Target: DUF4259 domain-containing protein, a bacterial protein.

Target sequence: MWGERPWDNDQAADWLGGLMEKTSLPDKVRHTLRLANKGPDEETTPLLRAAAWCLIQLGHIYVWPVSELEDDLKLAIHALELVLQDEEYCYNEAIITKIKEEQKTLQERLDLICNKAS

Starting binder: GSDISDEELEELVEEAVELVLEQAEEFGEEYSEDEREEIREEMREIAPEVKEEAEEFREENPEIDEELFKAIMINMLIERYMERMMRS

Computed backbone of the complex, before any changes:
């Protein structure tokens, strides 16, 4: 009864990516990440961390819109670098460690995508 | 921010279920009432884990935009539901 739905086949990426676009999540995340282009800003730091966290949770091949995934991962890695420069946000070592782990996760995914593309 | 109440979490579950059903209809699938309830029950089983992870994140980032936070949680529910279904 379960298991033979549209997302069970070779078109899973189209199904999930389309659903996420309906929620506007990928567009909202990308827009937020681009605020990093303005440089460090204490008002945007929590937004950058949240947008990058979304890619930690959902930024996978077959889940995130595939045409945007590489660029969005690059934006998220850059955004977290700016978050690490915000001394008020990064007030203790535990949060710094978590953010660095998030960057590593994102970088590993980016490396996988870039290796497949070559 | 404050902890996510049980009522708020249930609203997110219902939103996630509706999104899955709407997407299924666009792909030509129609779900019976029993199938709809199965999706809802599965989302409810996932919801405590999503709540726990989201609250930990919000504690570290208390000024998170509320609409973004909700959207992330709804999509986490959907992604983990899909992951469970692909394994079963």
């Amino acid at each position: 009864m379960w298991g033979e739905r549209p997302w069970d086949n070779d078109q899973a990426a189209d199904w999930l990516g389309g659903l996420m676009e309906k929620t506007s999540l990928p567009d909202k995340v990308r827009h937020t990440l681009r605020l990093a282009n303005k440089g460090p800003d204490e008002e945007t730091t929590p937004l950058l961390r949240a947008a990058a966290w979304c890619l930690i949770q959902l930024g996978h091949i077959y889940v995130w819109p595939v045409s945007e995934l590489e660029d969005d991962l690059k934006l998220a890695i850059h955004a977290l670098e700016l978050v690490l420069q915000d001394e008020e946000y990064c007030y203790n070592e535990a949060i710094i460690t978590k953010i660095k782990e998030e960057q590593k996760t994102l970088q590993e995914r980016l490396d996988l995508i870039c290796n497949k593309a070559s | 921010g404050s902890d996510i109440s049980d009522e708020e979490l249930e609203e997110l579950v219902e939103e996630a279920v509706e999104l899955v059903l709407e997407q299924a209809e666009e792909f030509g699938e129609e779900y019976s009432e029993d199938e709809r309830e199965e999706i809802r029950e599965e989302m409810r089983e996932i919801a405590p884990e999503v709540k726990e992870e989201a609250e930990e994140f919000r504690e570290e980032n208390p000024e998170i935009d509320e609409e973004l936070f909700k959207a992330i949680m709804i999509n986490m529910l959907i992604e983990r539901y899909m992951e469970r279904m692909m394994r079963s």

Structures and outcomes alike were computed, not measured: each effect was inferred by comparing how a structure prediction model rated the interfaces.

### Trial 1: E29W and I64W

This trial put tryptophan at two loop positions of the binder, replacing Glu29 between helices 1 and 2 and Ile64 just before helix 3. The starting design had no reliably placed pose on the target, so the contacts of the original residues were unknown.

Our model suggests that E29W and I64W together hinder recognition of the target, and the starting design remained the template. The double variant had no dependable pose either, so the contacts do not explain the drop. Nor can it be assigned to one substitution, since the two were tested only as a pair.

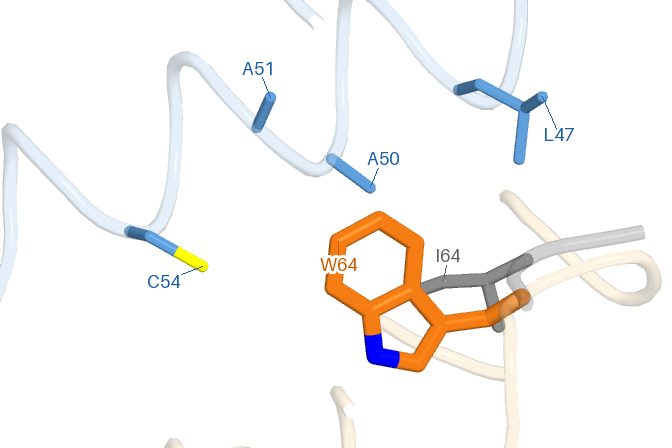
I64W in close-up, with the old side chain gray, the new one orange, and the target's Leu47, Ala50, Ala51 and Cys54 blue. In every panel, a dashed line is a polar contact in that particular model; the text counts only contacts that most of the models share.

### Trial 2: N61F

Asn61 lies in the binder's loop between helices 2 and 3. Its contacts were also unknown, because the template still lacked a trustworthy pose. The substitution exchanged a small polar side chain for a large aromatic one.

According to the prediction, the N61F variant binds the target far better than the template, so Phe61 was carried forward. The binder now had a defined modelled pose, with Phe61 against the target's Arg49, Ala50 and Trp53. A likely reason is that a broad, nonpolar ring suits a surface made largely of alanine and tryptophan, where asparagine would offer little.

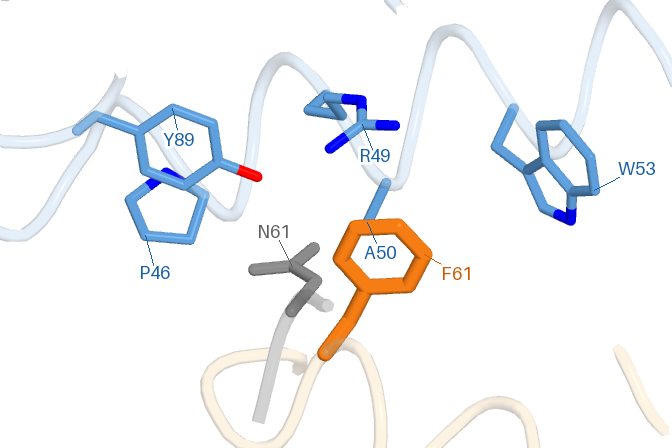
N61F in close-up, with the target's Pro46, Arg49, Ala50, Trp53 and Tyr89.

### Trial 3: L19R

Leu19, on the binder's helix 1, rested against the target's Lys22. The substitution replaced this nonpolar side chain with a long, positively charged one.

Think of L19R as a large downgrade to predicted binding; the template kept Leu19. The variant lost its well-defined pose, so no new contacts can be described with confidence. Placing arginine beside a lysine brings two positive charges together, and that repulsion probably contributed.

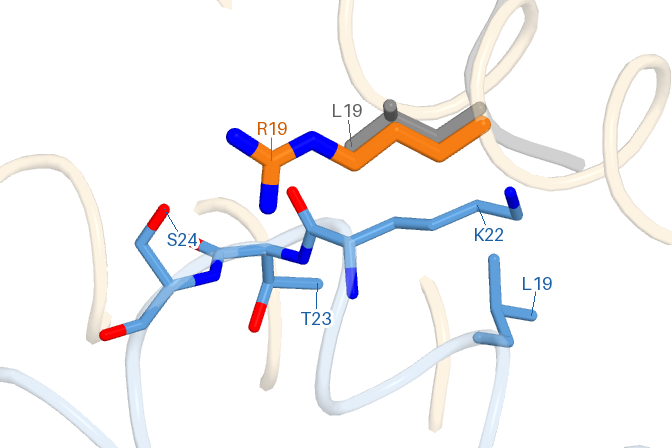
L19R laid onto the earlier design's pose, with the target's Leu19, Lys22, Thr23 and Ser24.

### Trial 4: F61L

This trial returned to loop position 61, where the template's Phe61 covered the target's Arg49, Ala50 and Trp53. Leucine is also nonpolar, but it is smaller and has no aromatic ring.

Following F61L, this binder is predicted to bind the target far more weakly, and Phe61 was retained. The modelled pose was no longer reliable. Hydrophobicity alone therefore seems insufficient here; the likely shortfall is the size or aromatic surface that leucine lacks.

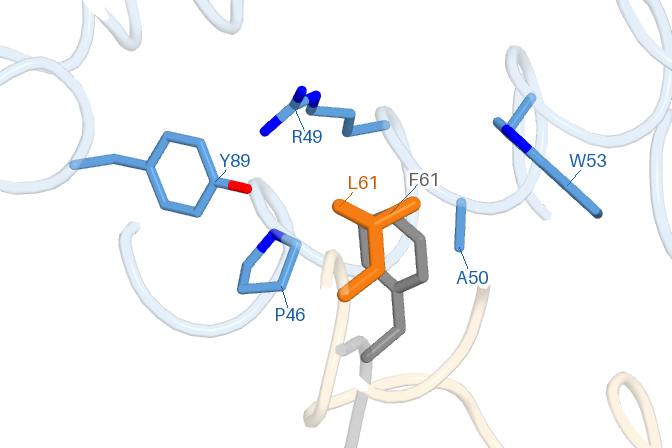
F61L in close-up, with the target's Pro46, Arg49, Ala50, Trp53 and Tyr89.

### Trial 5: L68F

Leu68 sits near the start of the binder's helix 3, where it lay against the target's Lys28. Phenylalanine kept the position nonpolar while adding bulk and an aromatic ring.

Our model suggests that L68F enhances recognition of the target, a plain gain, and Phe68 joined the template. The new side chain reached Leu25, Lys28, Val29 and Cys54 of the target. Elsewhere, the binder's Phe57 gained contact with Cys54 and its Met76 with Leu58. The larger side chain probably helped by covering more of this mostly nonpolar patch.

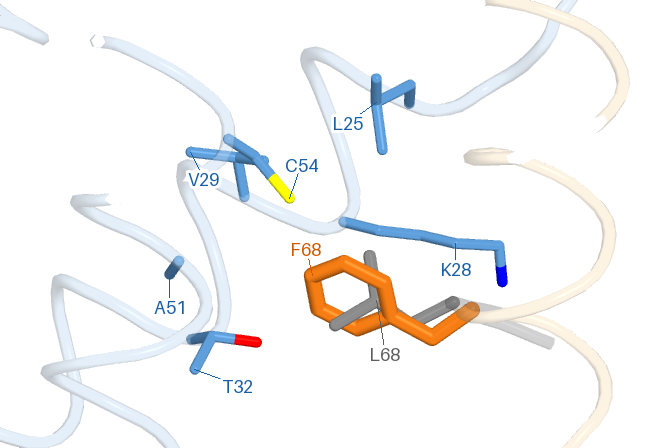
L68F in close-up, with the target's Leu25, Lys28, Val29, Thr32, Ala51 and Cys54.

### Trial 6: E63Q

Glu63, in the loop before helix 3, packed against the target's Pro46 and Leu47. Glutamine has a similar size and shape but no negative charge.

According to the prediction, the E63Q variant binds the target about as well as the template, which was left unchanged. Gln63 touched the same two residues. Since neither neighbor is charged, the negative charge probably contributed little.

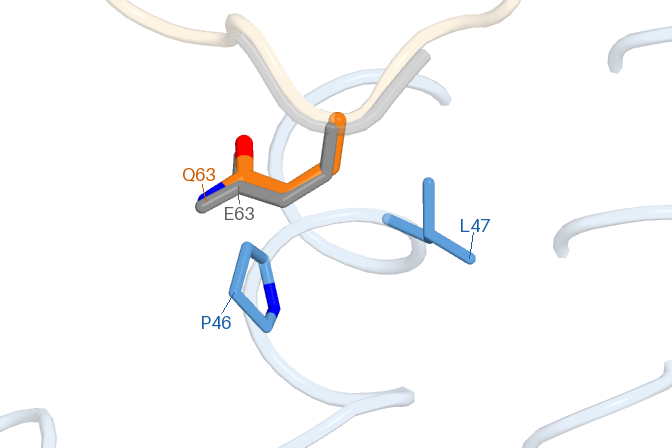
E63Q in close-up, with the target's Pro46 and Leu47.

### Trial 7: E67L

Glu67, at the start of helix 3, formed a salt bridge with the target's Lys28. Leucine removed the charge and substituted a nonpolar side chain.

Think of E67L as a large downgrade to predicted binding; Glu67 stayed in the template. Leu67 made no lasting contact with the target. Farther away, the binder's Glu29 gained contact with Pro6 and Ile72 with Leu25, but Leu19 lost Thr23, Phe57 lost Cys54 and Met76 lost Leu58. Loss of the charge pairing with Lys28 is the likeliest cause.

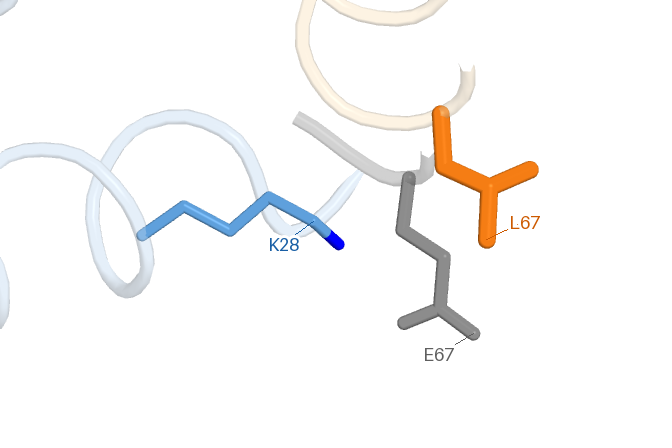
E67L in close-up, with the target's Lys28.

### Trial 8: A24K

Ala24, on helix 1, only grazed the target's Trp15. Lysine introduced a much longer, positively charged side chain.

Following A24K, this binder is predicted to bind the target about as strongly as before, and the template kept alanine. Lys24 still had only marginal contact with Trp15. The position probably lies too far toward the edge of the interface for this change to matter much.

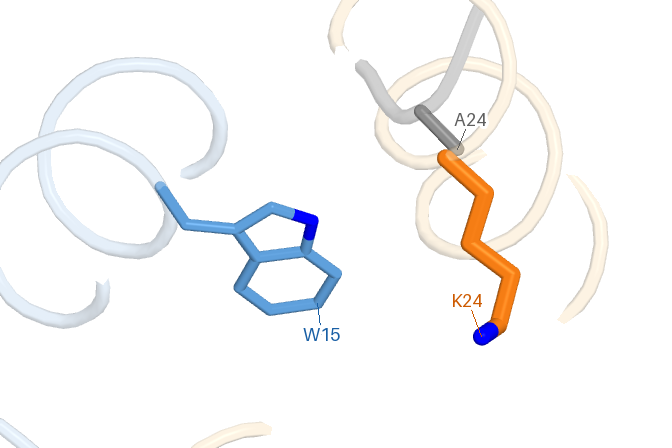
A24K in close-up, with the target's Trp15.

### Trial 9: F61W

Phe61 again held its place against the target's Arg49, Ala50 and Trp53. This substitution kept an aromatic side chain but made it larger.

Our model suggests that F61W does not appreciably affect recognition of the target, so the template retained Phe61. Trp61 packed against the same three residues. Both aromatic side chains appear to suit this site, and the additional bulk of tryptophan brought no clear benefit.

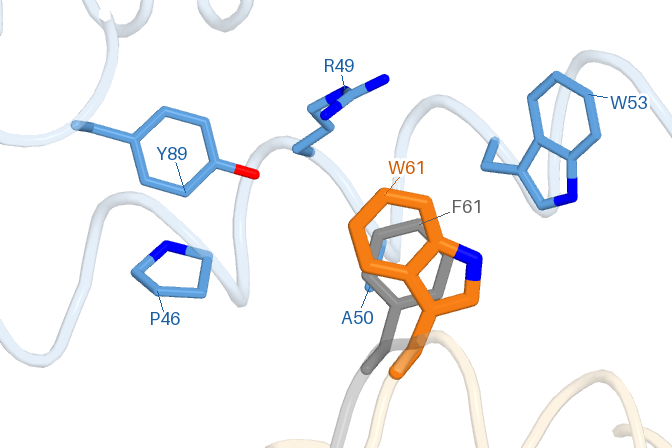
F61W in close-up, with the target's Pro46, Arg49, Ala50, Trp53 and Tyr89.

### Trial 10: F68H

Phe68, on helix 3, packed against the target's Leu25, Lys28, Val29 and Cys54. Histidine retained an aromatic ring, but a smaller and more polar one.

According to the prediction, the F68H variant binds the target far worse than the template, and Phe68 was kept. The variant had no well-defined pose. Histidine's polarity is a probable liability in a patch formed mainly by nonpolar side chains.

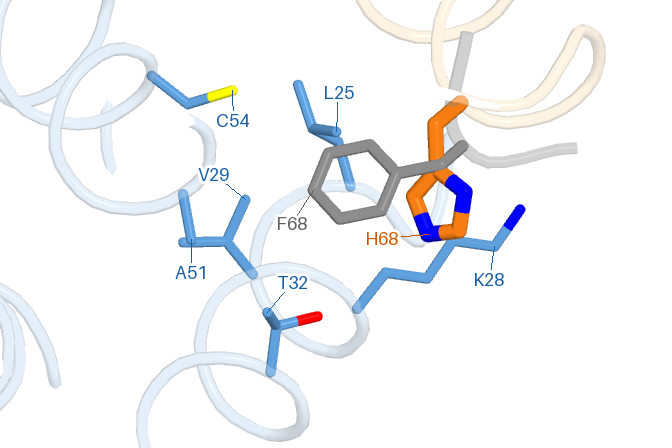
F68H in close-up, with the target's Leu25, Lys28, Val29, Thr32, Ala51 and Cys54.

### Trial 11: R87H

Arg87, near the end of helix 3, made slight contact with the target's Pro6. Histidine was shorter and brought a ring to the position.

Think of R87H as a roughly neutral edit for predicted binding; arginine remained in the template. His87 packed more fully against Pro6. That local gain did not translate into a better outcome, perhaps because a contact with one proline counts for little in the whole interface.

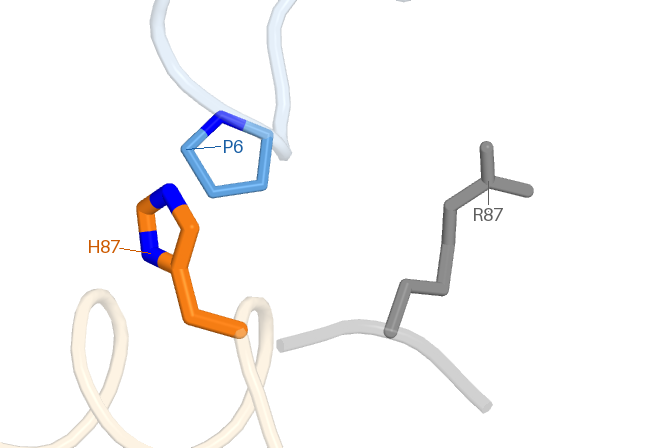
R87H, with the old binder laid onto the new pose, and the target's Pro6.

### Trial 12: L19I and M82I

Two nonpolar residues changed together. Leu19, on helix 1, touched the target's Lys22 and Thr23; Met82, on helix 3, packed against Trp7, Trp15 and Leu16. Both became isoleucine.

Following L19I and M82I, this binder is predicted to bind the target about as strongly as before, and neither change was adopted. Ile19 kept Lys22 but lost Thr23. Ile82 contacted Trp2, Trp15, Leu16 and Leu19, while the binder's Glu79 gained Met20. The pair preserved nonpolar character at both sites, which may explain the small net effect, but the individual contributions remain unknown.

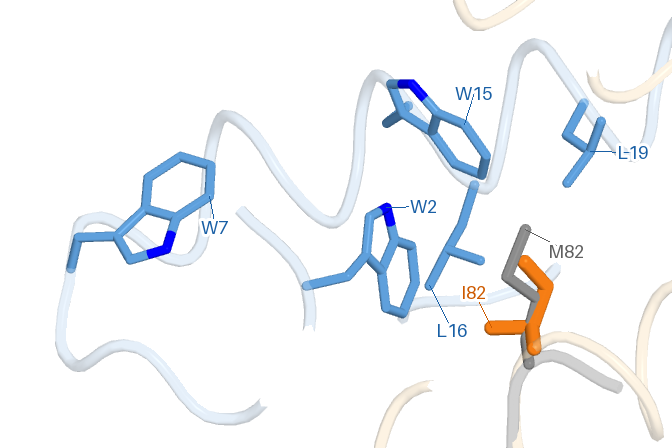
M82I in close-up, with the target's Trp2, Trp7, Trp15, Leu16 and Leu19.

### Trial 13: E67A

Glu67 still paired with the target's Lys28 through a salt bridge. Alanine tested the position with a short, uncharged side chain.

Our model suggests that E67A strongly hinders recognition of the target, and the template kept Glu67. Ala67 hardly approached Lys28. Together with the leucine result, this points to the acidic group itself: neither a small nor a larger nonpolar side chain could replace it.

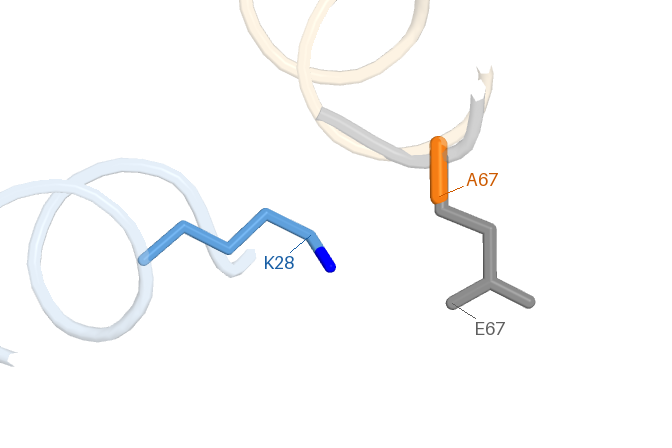
E67A in close-up, with the target's Lys28.

### Trial 14: E60R

Glu60, at the end of helix 2, lay at the margin of contact with the target's Arg49. Arginine reversed its charge.

According to the prediction, the E60R variant binds the target about as well as the template, which retained glutamate. Arg60 packed against Trp53 and formed a salt bridge with Glu102, but it also placed a positive charge near Arg49. The binder's Glu79 gained contact with Met20. The favorable and unfavorable charge interactions may have largely offset each other.

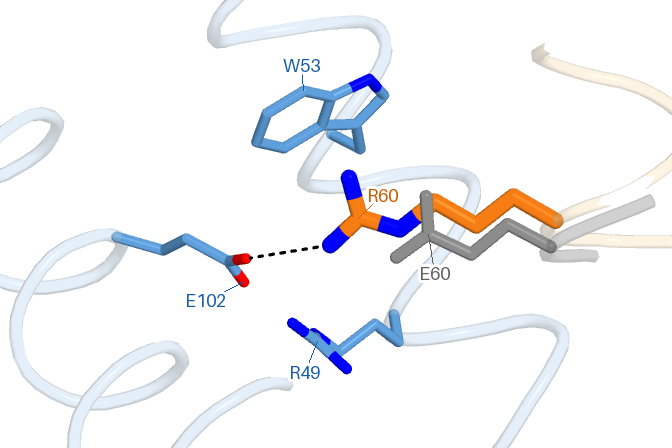
E60R in close-up, with the target's Arg49, Trp53 and Glu102.

### Trial 15: F27R

Phe27, on helix 1, packed against the target's Asp14 and Trp15. Arginine exchanged the aromatic ring for a flexible, positively charged side chain.

Think of F27R as a plain downgrade to predicted binding; Phe27 stayed in place. Arg27 formed a salt bridge with Asp14 and still touched Trp15. The new charge pairing evidently did not compensate in the model, probably because the nonpolar aromatic surface was worth more beside Trp15.

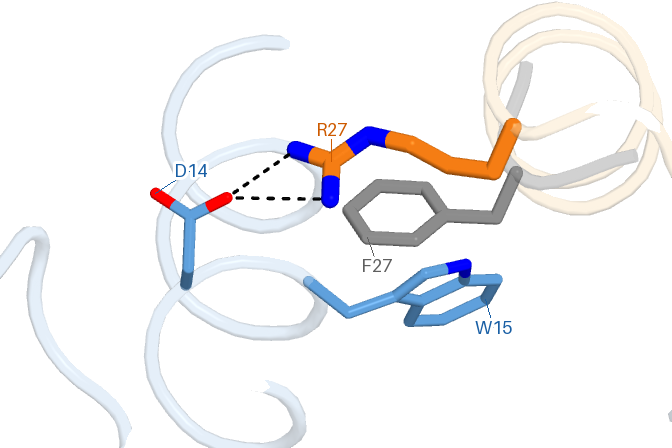
F27R in close-up, with the target's Asp14 and Trp15.

### Trial 16: A71K

Ala71, on helix 3, rested against the target's Leu25 and Lys28. Lysine made the side chain much longer and added a positive charge.

Following A71K, this binder is predicted to bind the target about as strongly as before, and alanine remained in the template. Lys71 kept both contacts and added Ser24, while the binder's Asp65 gained a salt bridge with Lys28. Extra contact may have been balanced by the cost of placing lysine near another lysine.

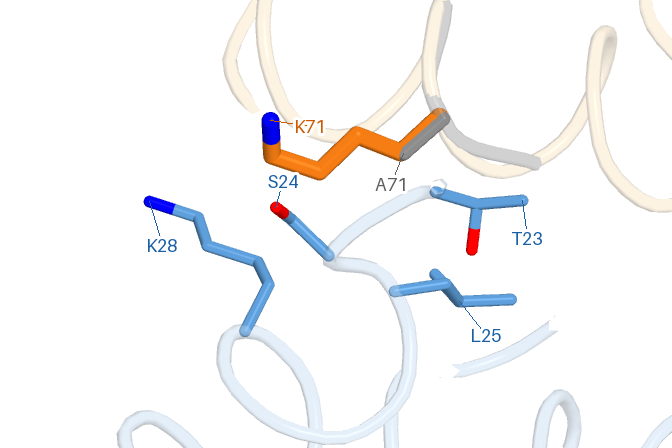
A71K in close-up, with the target's Thr23, Ser24, Leu25 and Lys28.

### Trial 17: N75V

Asn75, on helix 3, formed a hydrogen bond to the target's Thr23 and packed against Leu25 and Leu58. Valine removed the polar group and introduced a branched nonpolar side chain.

Our model suggests that N75V hinders recognition of the target, and Asn75 was kept. Val75 touched Met20, Thr23, Leu25 and Leu58, and the binder's Ile72 gained Leu25, but Met76 lost Leu58. More nonpolar contact did not help here; valine's branched bulk may fit poorly, though the contacts do not settle the matter.

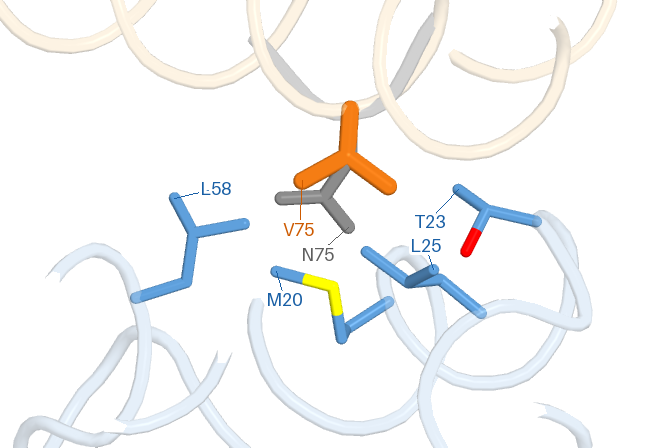
N75V in close-up, with the target's Met20, Thr23, Leu25 and Leu58.

### Trial 18: F61L and I74T

Leucine was tried again in place of Phe61, which packed against the target's Arg49, Ala50 and Trp53. At the same time, Ile74 on helix 3, which touched Thr23, became the smaller, more polar threonine.

According to the prediction, the F61L and I74T variant binds the target far worse than the template, so both original residues stayed. No reliable pose remained. F61L alone had already caused a large predicted loss, which makes it a likely contributor; the effect of I74T cannot be separated.

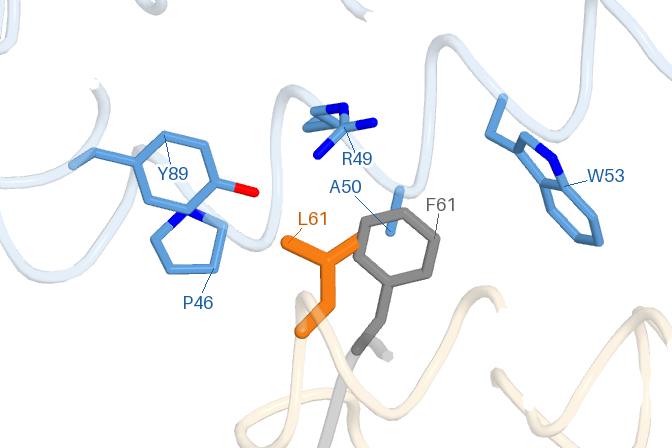
F61L in close-up, with the target's Pro46, Arg49, Ala50, Trp53 and Tyr89.

### Trial 19: D34A and N75A

Two positions became alanine. Asp34, on helix 2, had no steady contact with the target, whereas Asn75, on helix 3, had its hydrogen bond to Thr23 and packed against Leu25 and Leu58.

Think of D34A and N75A together as a plain upgrade to predicted binding; both entered the template. Ala34 still made no steady contact. Ala75 packed against Met20, Thr23 and Leu25. The binder's Glu60 gained a salt bridge with Lys98 and Met82 gained Leu19, while Phe57 and Phe68 lost Cys54 and Met76 lost Leu58. Alanine's small size may suit position 75 better than valine's bulk, but the gain cannot be credited to either substitution alone.

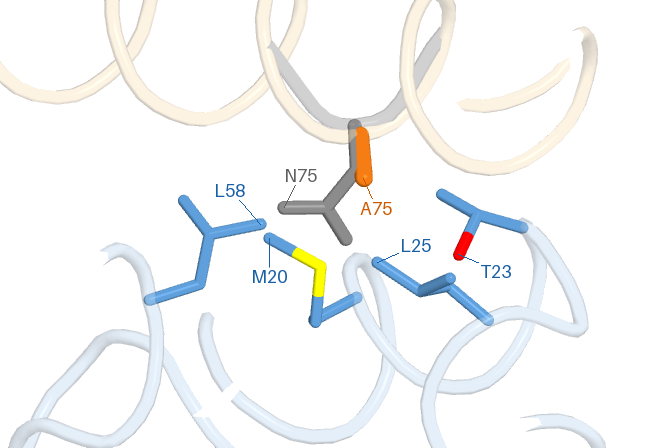
N75A in close-up, with the target's Met20, Thr23, Leu25 and Leu58.

### The resulting design

The last template was the overall best, predicted to bind far better than the starting design. It carries N61F, L68F, D34A and N75A.

Final binder: GSDISDEELEELVEEAVELVLEQAEEFGEEYSEAEREEIREEMREIAPEVKEEAEEFREEFPEIDEEFFKAIMIAMLIERYMERMMRS

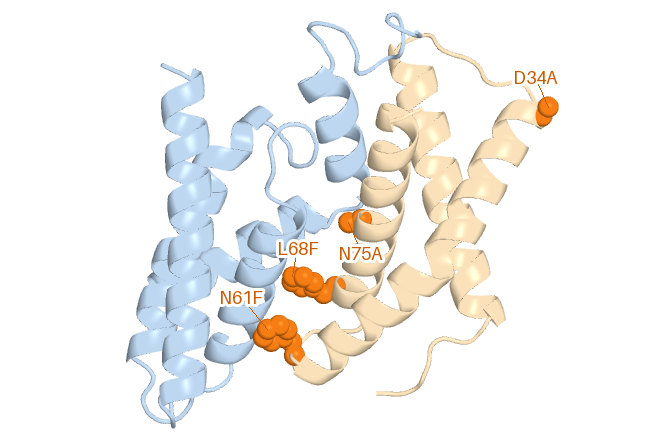
The whole final complex, with the target pale blue, the binder pale orange, and the side chains that differ from the start shown as orange spheres.

### What this target wants from a binder

The predictions favor a large aromatic residue at binder position 61, facing the target's Arg49, Ala50 and Trp53. Phenylalanine and tryptophan performed similarly there, while leucine did not suffice. At position 68, they favor phenylalanine over leucine and strongly disfavor histidine, consistent with a bulky nonpolar side chain against Leu25, Lys28 and Val29. Phenylalanine is also preferred to arginine at position 27, beside Asp14 and Trp15.

Charge matters most clearly at position 67, where glutamate pairs with the target's Lys28 and both nonpolar replacements were costly. Position 19 should stay nonpolar: arginine fared badly near Lys22, while isoleucine was tolerated alongside M82I. Position 75 disfavors valine; alanine is promising, though it was tested only together with D34A.

Positions 24, 60, 63, 71 and 87 tolerated the changes tried, so they look like places to adjust other properties with less predicted risk. The main things to avoid are losing the aromatic ring at 61, the acid at 67 or the nonpolar ring at 68, and assuming that an added contact or salt bridge will by itself improve binding.